Researcher: This site mixes arginine and lysine with hydrophobic side chains, mostly on strands, so a binder has to deal with positive charge, nonpolar surface and backbone groups together. The target is a WYL domain-containing protein from Thalassobacillus, possibly just one domain of it, and the binder is a nanobody, numbered sequentially along its chain.

Target sequence: MNGVLHRAQDSGKKLEMIYVSCDNQITHRIVKVLQVNEEEILAFCYKRRQVRRFKKNNILSVGSIRKQIGA

Starting nanobody: QVQLQESGGGLVAAGGSLRLSCAASGNVSSIIVDGWYRQAPGKERELVASIVSEDLINYADSVKGRFTISRDNAKNTVYLAMASLKPEDTAVYYCAALTAAAVPDDYSDGERYDYWGQGTQVTVSS

Predicted starting complex, target first:
């Protein structure tokens, strides 16, 4: 996971992220990673259109955005 | 700490142009988001434009196509170029910065900036 986060920070590409909110709701996010810290990330959240702090312990998965269907 | 200083406001005729500047000093490397807000008399403060990176720029619908936000990192200065000005654009314009330390947890509501300039008056005469 940290490798994906650092590569996304370096490339500026969007990520898909499954994130557990403080009320234990599983949410799907599209983010642009701005800063990767030891226990958290700062990322632009496209749903909120704002920069937010996400705890790494609450990130269930991350993945690059790409079409699964095609060539 | 970050200090913000606006300049470039004034009186301008409708249809005219102005460029506002916001010079940042102090711990400028901690700034994640720069923004311009405005407040007209009797109205709530509203977002005009914000810049996170070269490709993450937001504009209020009322200013799209007329206003341009930009940043000069060598000067630690954010600009708001305003064209085709209308009397409705009359307001006090504030620059704002959100630093990394003040970025809210995802649960929080609303947009929050932790540093603000004192504001510069823009008056557009009809």
């Amino acid at each position: 996971m940290n490798g994906v986060l650092h590569r996304a920070q370096d490339s500026g590409k969007k990520l898909e992220m499954i994130y557990v909110s403080c009320d234990n709701q599983i949410t799907h996010r599209i983010v642009k990673v701005l800063q990767v810290n030891e226990e958290e990330i700062l990322a632009f959240c496209y749903k909120r259109r704002q920069v937010r702090r996400f705890k790494k312990n609450n990130i269930l998965s991350v993945g690059s955005i790409r079409k699964q269907i095609g060539a | 700490q970050v200090q913000l200083q606006e300049s470039g406001g004034g009186l301008v005729a409708a249809g005219g142009s102005l460029r506002l500047s916001c010079a940042a000093s102090g711990n400028v490397s901690s700034i994640i988001v720069d923004g311009w807000y405005r407040q007209a008399p009797g109205k709530e403060r509203e977002l005009v434009a914000s810049i996170v990176s070269e490709d993450l720029i937001n504009y209020a619908d009322s200013v799209k196509g007329r206003f341009t936000i930009s940043r000069d990192n060598a000067k630690n200065t954010v600009y708001l170029a305003m064209a085709s000005l209308k009397p409705e654009d009359t307001a006090v314009y504030y620059c704002a910065a959100l630093t990394a330390a003040a970025v809210p947890d995802d649960y929080s509501d609303g947009e929050r900036y932790d540093y603000w300039g004192q504001g510069t008056q823009v008056t557009v005469s009809s």

Modeller: All the structures and binding changes here come from computation, not measurement. In the starting model, the binder's CDR3 runs along target Gln50 to Phe54, while CDR2 meets target Lys32, Leu34, Phe44 and Arg49. Each mutant is built on the best design so far, the reference, and compared with it.

Researcher: Is D109L/G110L, in CDR3, an upgrade or a downgrade for binding?

Modeller: Neither; it is predicted to be a sideways move. Binder position 109 only grazes target Arg48 and Arg52 either way, and Leu110 keeps glycine's backbone hydrogen bond to Arg52. Neither leucine finds substantial packing, so the reference stays.

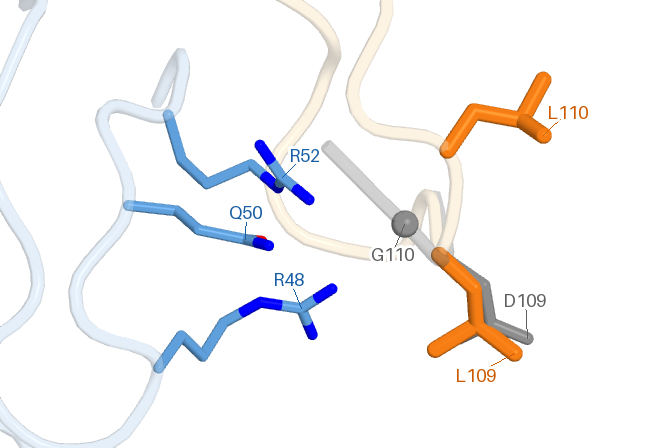
D109L/G110L near target Arg48, Gln50 and Arg52, with old side chains gray, new ones orange and target residues blue. Throughout, dashed lines are the polar contacts of just the one model drawn; the text follows the consensus of the predictions, so the two can differ.

Researcher: Does A101V leave the nanobody binding better or worse than the reference?

Modeller: Far worse, by prediction. Binder Ala101 in CDR3 hydrogen-bonds through its backbone to target Arg53, and the valine mutant has no reliable docked position. A branched side chain may not suit the loop's shape here.

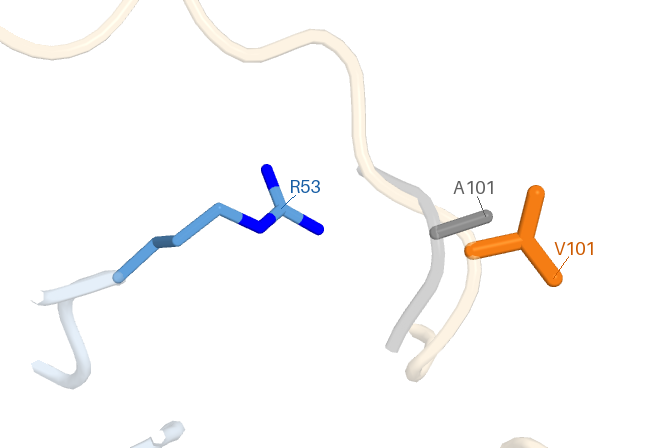
A101V laid onto the reference pose, beside target Arg53.

Researcher: How does A100P/E111R compare with the reference in affinity?

Modeller: It is predicted to fall short. In CDR3, Pro100 keeps the backbone bond to target Arg53 and adds contact with Leu42. Arg111 lies against target Gln50, as glutamate does, and bonds to the Arg49 backbone. However, binder Ile32 loses target Val51, and binder Asn58 loses Arg49. Those losses may outweigh the gains.

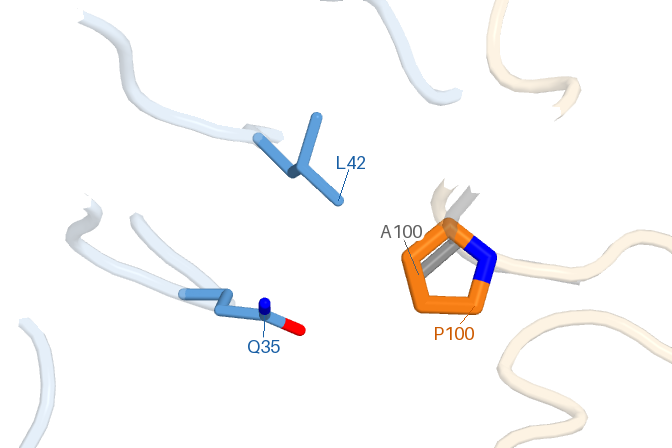
A100P with target Gln35 and Leu42.

Researcher: What verdict would you give V103Y/Y107I?

Modeller: Strongly unfavourable; predicted binding drops steeply, with no dependable pose. In the reference CDR3, Val103 nestles among target Leu42, Val51, Arg52 and Arg53, and Tyr107 rests on target Cys22. Tyrosine may be too large for the valine's niche, though either substitution could be responsible.

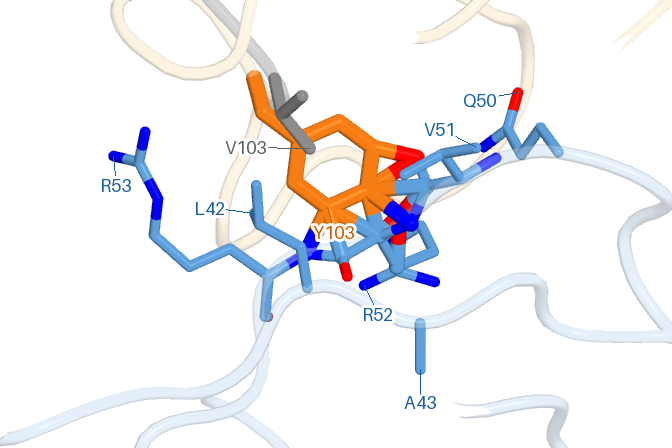
V103Y among target Leu42, Val51, Arg52 and Arg53.

Researcher: How would binding shift with N58Y/P104E?

Modeller: It is expected to weaken greatly. In CDR2, Asn58 hydrogen-bonds to target Arg49, whereas tyrosine finds no lasting partner. In CDR3, Glu104 keeps the backbone pairing with target Arg53 but loses proline's packing against Arg52. Removing proline may also loosen the loop.

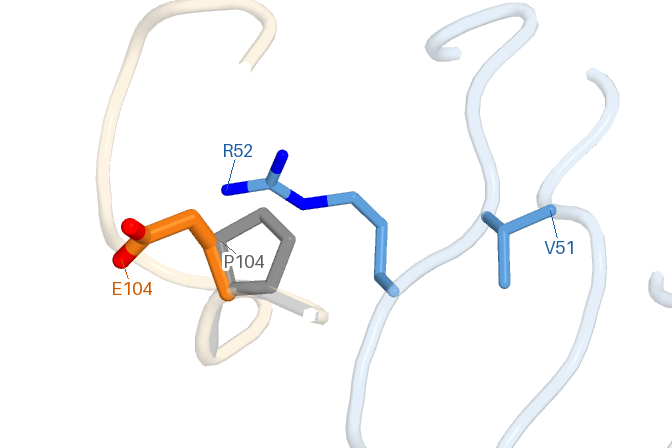
P104E beside target Val51 and Arg52.

Researcher: Is Y107D/G110E an upgrade or a downgrade?

Modeller: A predicted upgrade, and it becomes the reference. Binder Asp107 retains the contact with target Cys22 and adds a hydrogen bond to its backbone, while Glu110 keeps the backbone bond to target Arg52. Nearby, binder Asp109 gains a salt bridge to target Arg48, and Glu111 a hydrogen bond to Gln50. Extra negative charge plausibly suits this basic surface, but neither substitution can take sole credit.

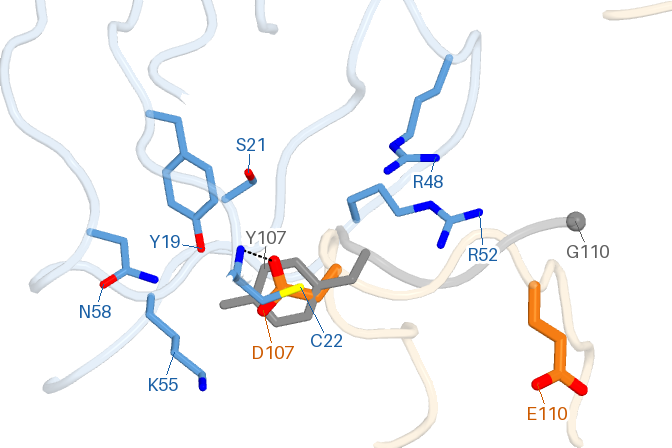
Y107D/G110E with target residues including Ser21, Cys22, Arg48 and Arg52.

Researcher: With A100W/A102Y, does the nanobody hold the target more tightly or more loosely?

Modeller: Much more loosely in the prediction, which settles on no trustworthy pose. Binder Ala100 bonds to target Arg53 through its backbone, and Ala102 only brushes that residue. Large rings may keep this stretch of CDR3 from approaching the strand.

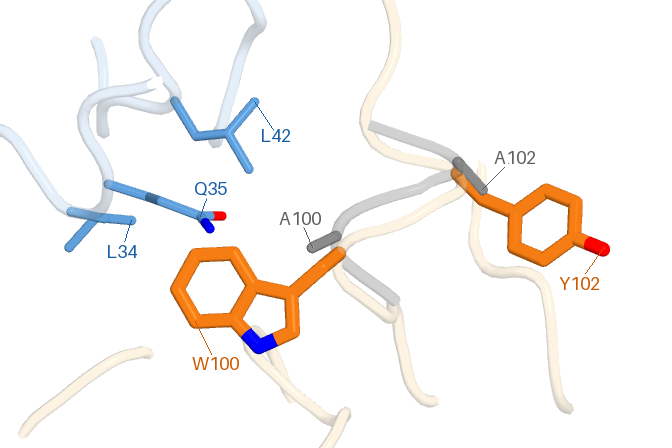
A100W/A102Y near target Leu34, Gln35 and Leu42.

Researcher: How does I57L compare with the reference?

Modeller: Its predicted affinity is a close match. Either side chain at this CDR2 position only skims target Arg49. A hydrogen bond appears between binder Ser53 and target Lys32, with no evident benefit, and Ile57 stays.

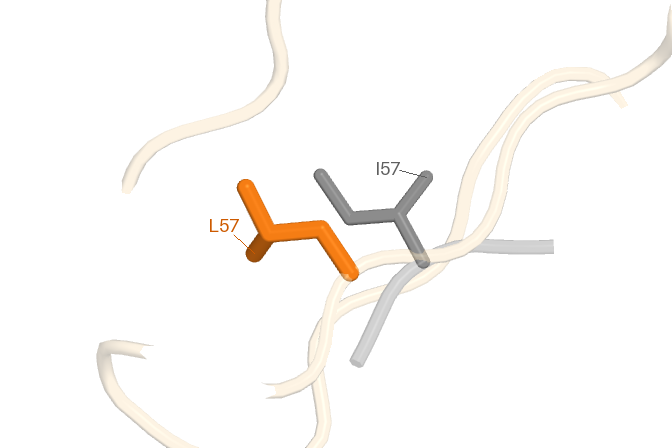
I57L, with no target residue close enough to draw.

Researcher: What is your verdict on N58E/D106P?

Modeller: Neutral; computed binding is flat. Binder Glu58 trades asparagine's hydrogen bonds to target Arg49 for a salt bridge and packing. In CDR3, Pro106 gives up aspartate's salt bridges to target Arg29 and Arg48 and its backbone bonds, while lying against Tyr19, Arg52 and Phe54. The reference stands, but those salt bridges may be dispensable, unless Glu58 is compensating.

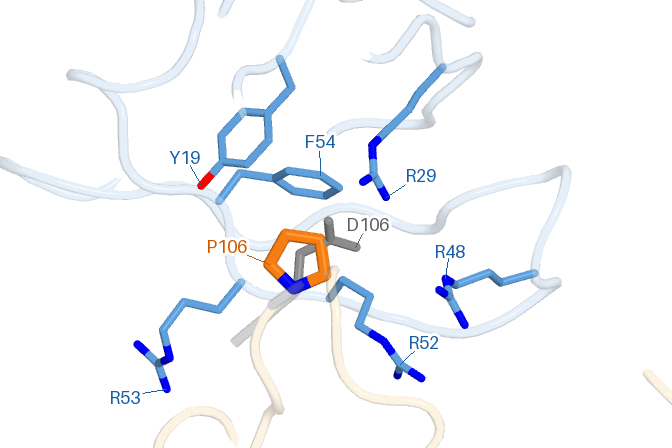
D106P among target Tyr19, Arg29, Arg48, Arg52, Arg53 and Phe54.

Researcher: How would binding shift if the binder took on N58I/E111Y?

Modeller: It is predicted to strengthen, making this the new reference. Binder Ile58 replaces the hydrogen bonds to target Arg49 with packing against Arg49 and Phe44. Tyr111 still lies against target Gln50, but hydrogen-bonds to the Val51 backbone instead of Gln50. Covering Phe44 and reaching the strand's backbone could both help.

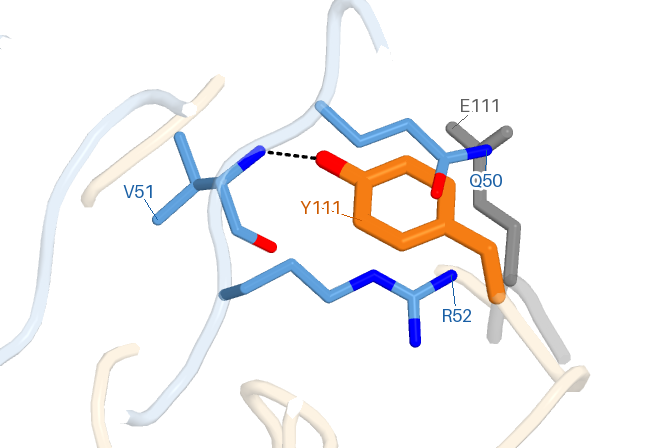
E111Y beside target Gln50, Val51 and Arg52.

Researcher: Is I58L/D107N an upgrade or a downgrade?

Modeller: Neither, according to the prediction, so the reference is unchanged. Binder Leu58 covers target Phe44 and Arg49 as isoleucine does, and Asn107 preserves the bond to the target Cys22 backbone. That suggests position 107 can do its job without a charge.

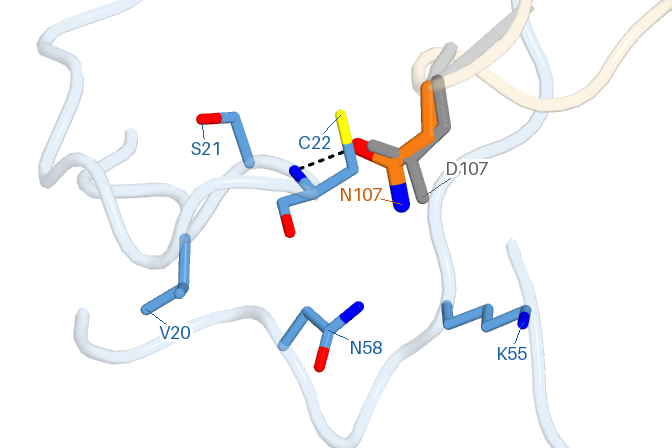
D107N near target Val20, Ser21 and Cys22.

Researcher: Does the L56M/Y111H mutant bind better or worse than the reference?

Modeller: Worse, as modelled. In CDR2, Met56 lies against target Lys32 and Phe44 just as leucine does. Binder His111 keeps the Gln50 contact but loses tyrosine's bond to the target Val51 backbone, perhaps because it is shorter. Binder Ser53 also loses a hydrogen bond to target Lys32.

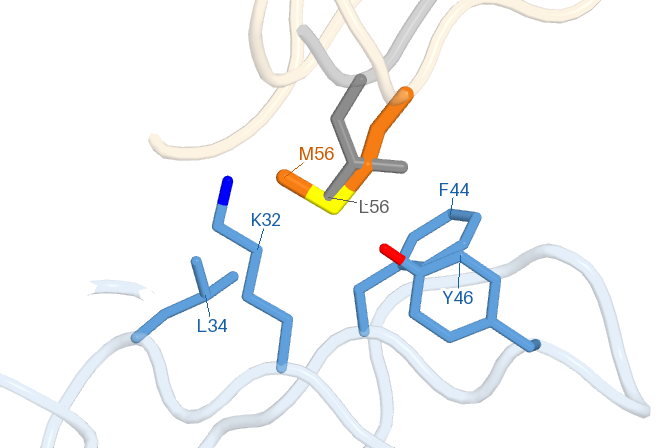
L56M with target Lys32, Leu34, Phe44 and Tyr46.

Researcher: How does E110N compare in affinity?

Modeller: It is predicted to be about level, and Glu110 stays. Binder Asn110 has no persistent target contact, so the backbone bond to target Arg52 goes, though binder Asp106 gains one. Asp107 also loses its bond to target Cys22. The charge at 110 seems to matter little.

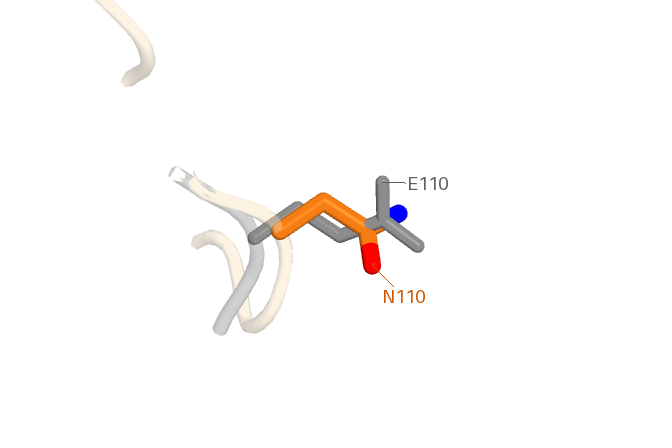
E110N, with no target residue within drawing range.

Researcher: What verdict does L56M get on its own?

Modeller: Neutral; predicted binding holds steady, and leucine is retained. Methionine again covers target Lys32 and Phe44, and the bond from binder Ser53 again disappears. This points to Y111H as the likely cause of the drop in L56M/Y111H.

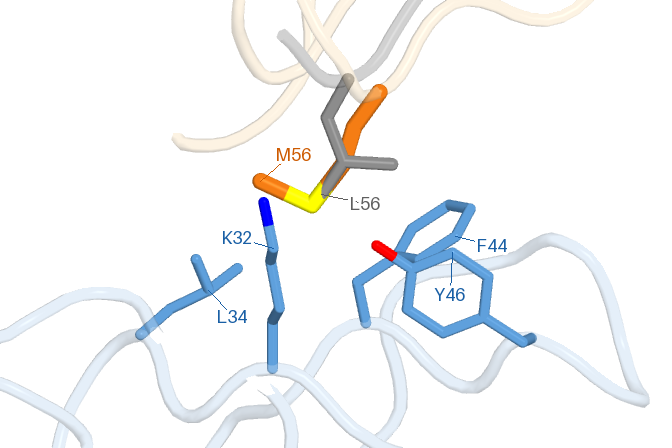
L56M alone, near target Lys32, Leu34, Phe44 and Tyr46.

Researcher: How would binding shift with P104W/D106E?

Modeller: It is expected to weaken sharply, and no credible pose emerges. Binder Pro104 and Asp106 both pair with the target Arg53 backbone and lie against Arg52. Tryptophan's bulk, the missing proline or glutamate's extra length could each upset that fit, even with the charge preserved.

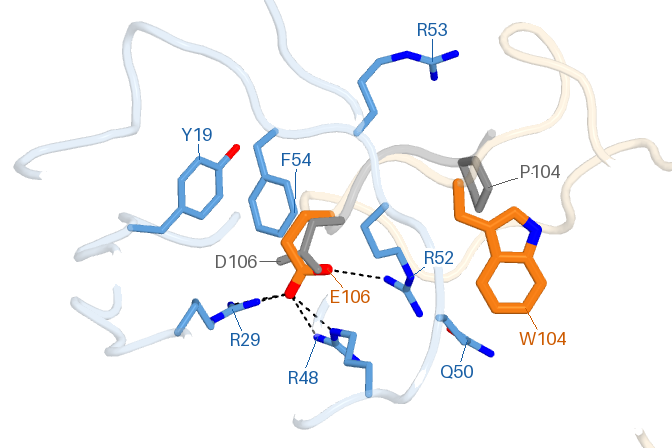
P104W/D106E with target residues including Arg29, Arg48, Arg52, Arg53 and Phe54.

Researcher: Is D106I an upgrade or a downgrade?

Modeller: An upgrade in predicted binding, so it becomes the reference. Binder Ile106 sacrifices the salt bridges to target Arg29 and Arg48 but fits against Tyr19, Arg29, Cys45, Arg52 and Phe54. Unlike proline, it also keeps the backbone bonds to Arg48 and Arg53. Aromatic rings and the aliphatic stems of arginines appear to form a pocket where nonpolar packing repays more than burying a carboxylate.

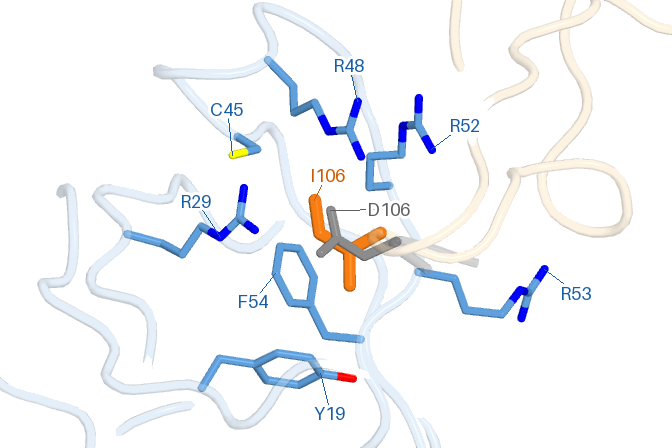
D106I among target Tyr19, Arg29, Cys45, Arg48, Arg52, Arg53 and Phe54.

Researcher: Is binding better or worse with S53A/D107S?

Modeller: The prediction is worse. Binder position 53 in CDR2 is marginal here, grazing target Lys32 as serine and Leu34 as alanine. Binder Ser107 still touches target Cys22 but loses its backbone bond and the Ser21 contact, and binder Ile58 slips off target Arg49. Serine may be too short at 107, though S53A could contribute.

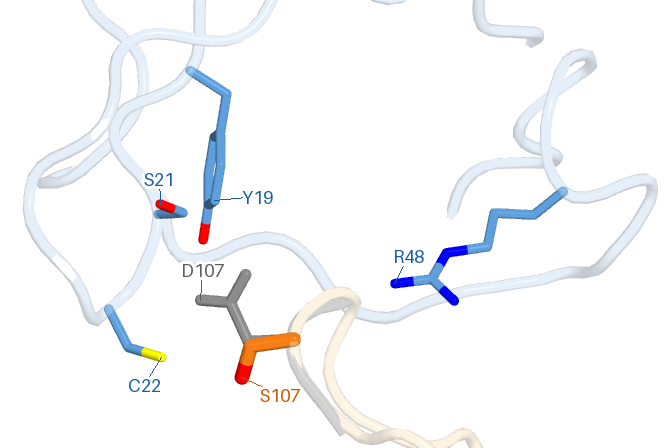
D107S near target Tyr19, Ser21, Cys22 and Arg48.

Researcher: How does D55L/V103W compare with the reference?

Modeller: It falls far short in predicted affinity and has no convincing pose. Leucine cannot make the salt bridge from Asp55 in CDR2 to target Lys32, and tryptophan probably overfills the space beside target Leu42 and Val51. Both mutants with a ring at 103 fare badly, although each carries another substitution.

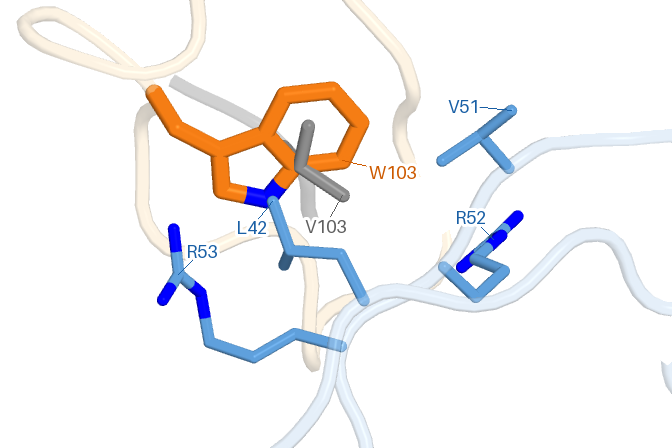
V103W laid onto the reference pose, with target Leu42, Val51, Arg52 and Arg53.

Researcher: What is your verdict on L56Y/A101D?

Modeller: Unfavourable; computed binding goes down. Binder Tyr56 keeps leucine's contacts, reaches target Tyr46, and hydrogen-bonds to Tyr46 and Lys32. Binder Asp101, however, loses the backbone bond to target Arg53 and scarcely meets it, despite the opposite charge. Given A101V, position 101 is the likelier culprit.

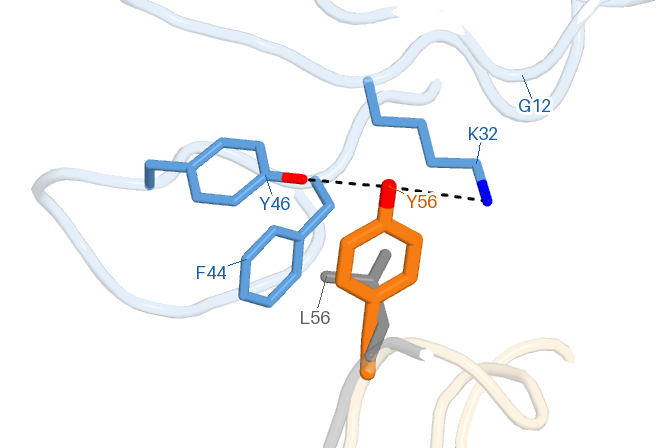
L56Y with target Lys32, Phe44 and Tyr46.

Researcher: Which design is best overall?

Modeller: The one carrying N58I/D106I/Y107D/G110E/E111Y. It is predicted to bind far better than the starting nanobody, with a confidently modelled interface.

Final sequence: QVQLQESGGGLVAAGGSLRLSCAASGNVSSIIVDGWYRQAPGKERELVASIVSEDLIIYADSVKGRFTISRDNAKNTVYLAMASLKPEDTAVYYCAALTAAAVPDIDSDEYRYDYWGQGTQVTVSS

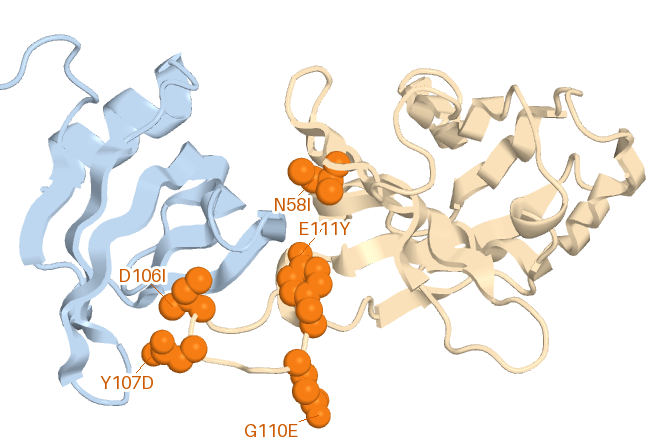
The whole final complex, with the target pale blue, the binder pale orange and side chains that differ from the start as orange spheres.

Researcher: What does this target want from a binder?

Modeller: The predictions favour a CDR3 whose backbone hydrogen-bonds along target Arg52 and Arg53, with compact side chains at binder 100 to 104: the alanines, Val103 against target Leu42 and Val51, and Pro104. At binder 106 they favour isoleucine in the pocket by target Tyr19 and Phe54, the only gain traced to a single substitution. Binder 107 suits aspartate or asparagine, which reach the target Cys22 backbone, and 111 suits tyrosine, which reaches that of Val51. Positions 109 and 110 look tolerant.

In CDR2, they favour leucine or methionine at 56 and isoleucine or leucine at 58 to cover target Phe44, with Asp55 kept opposite target Lys32.

They argue against enlarging Ala101 and against large rings at binder 100 and 102 to 104, though the rings appear only in paired substitutions. They also caution against choosing acidic residues simply because the target is basic, since shape, nonpolar packing and backbone hydrogen bonds appear to count for more here than extra salt bridges.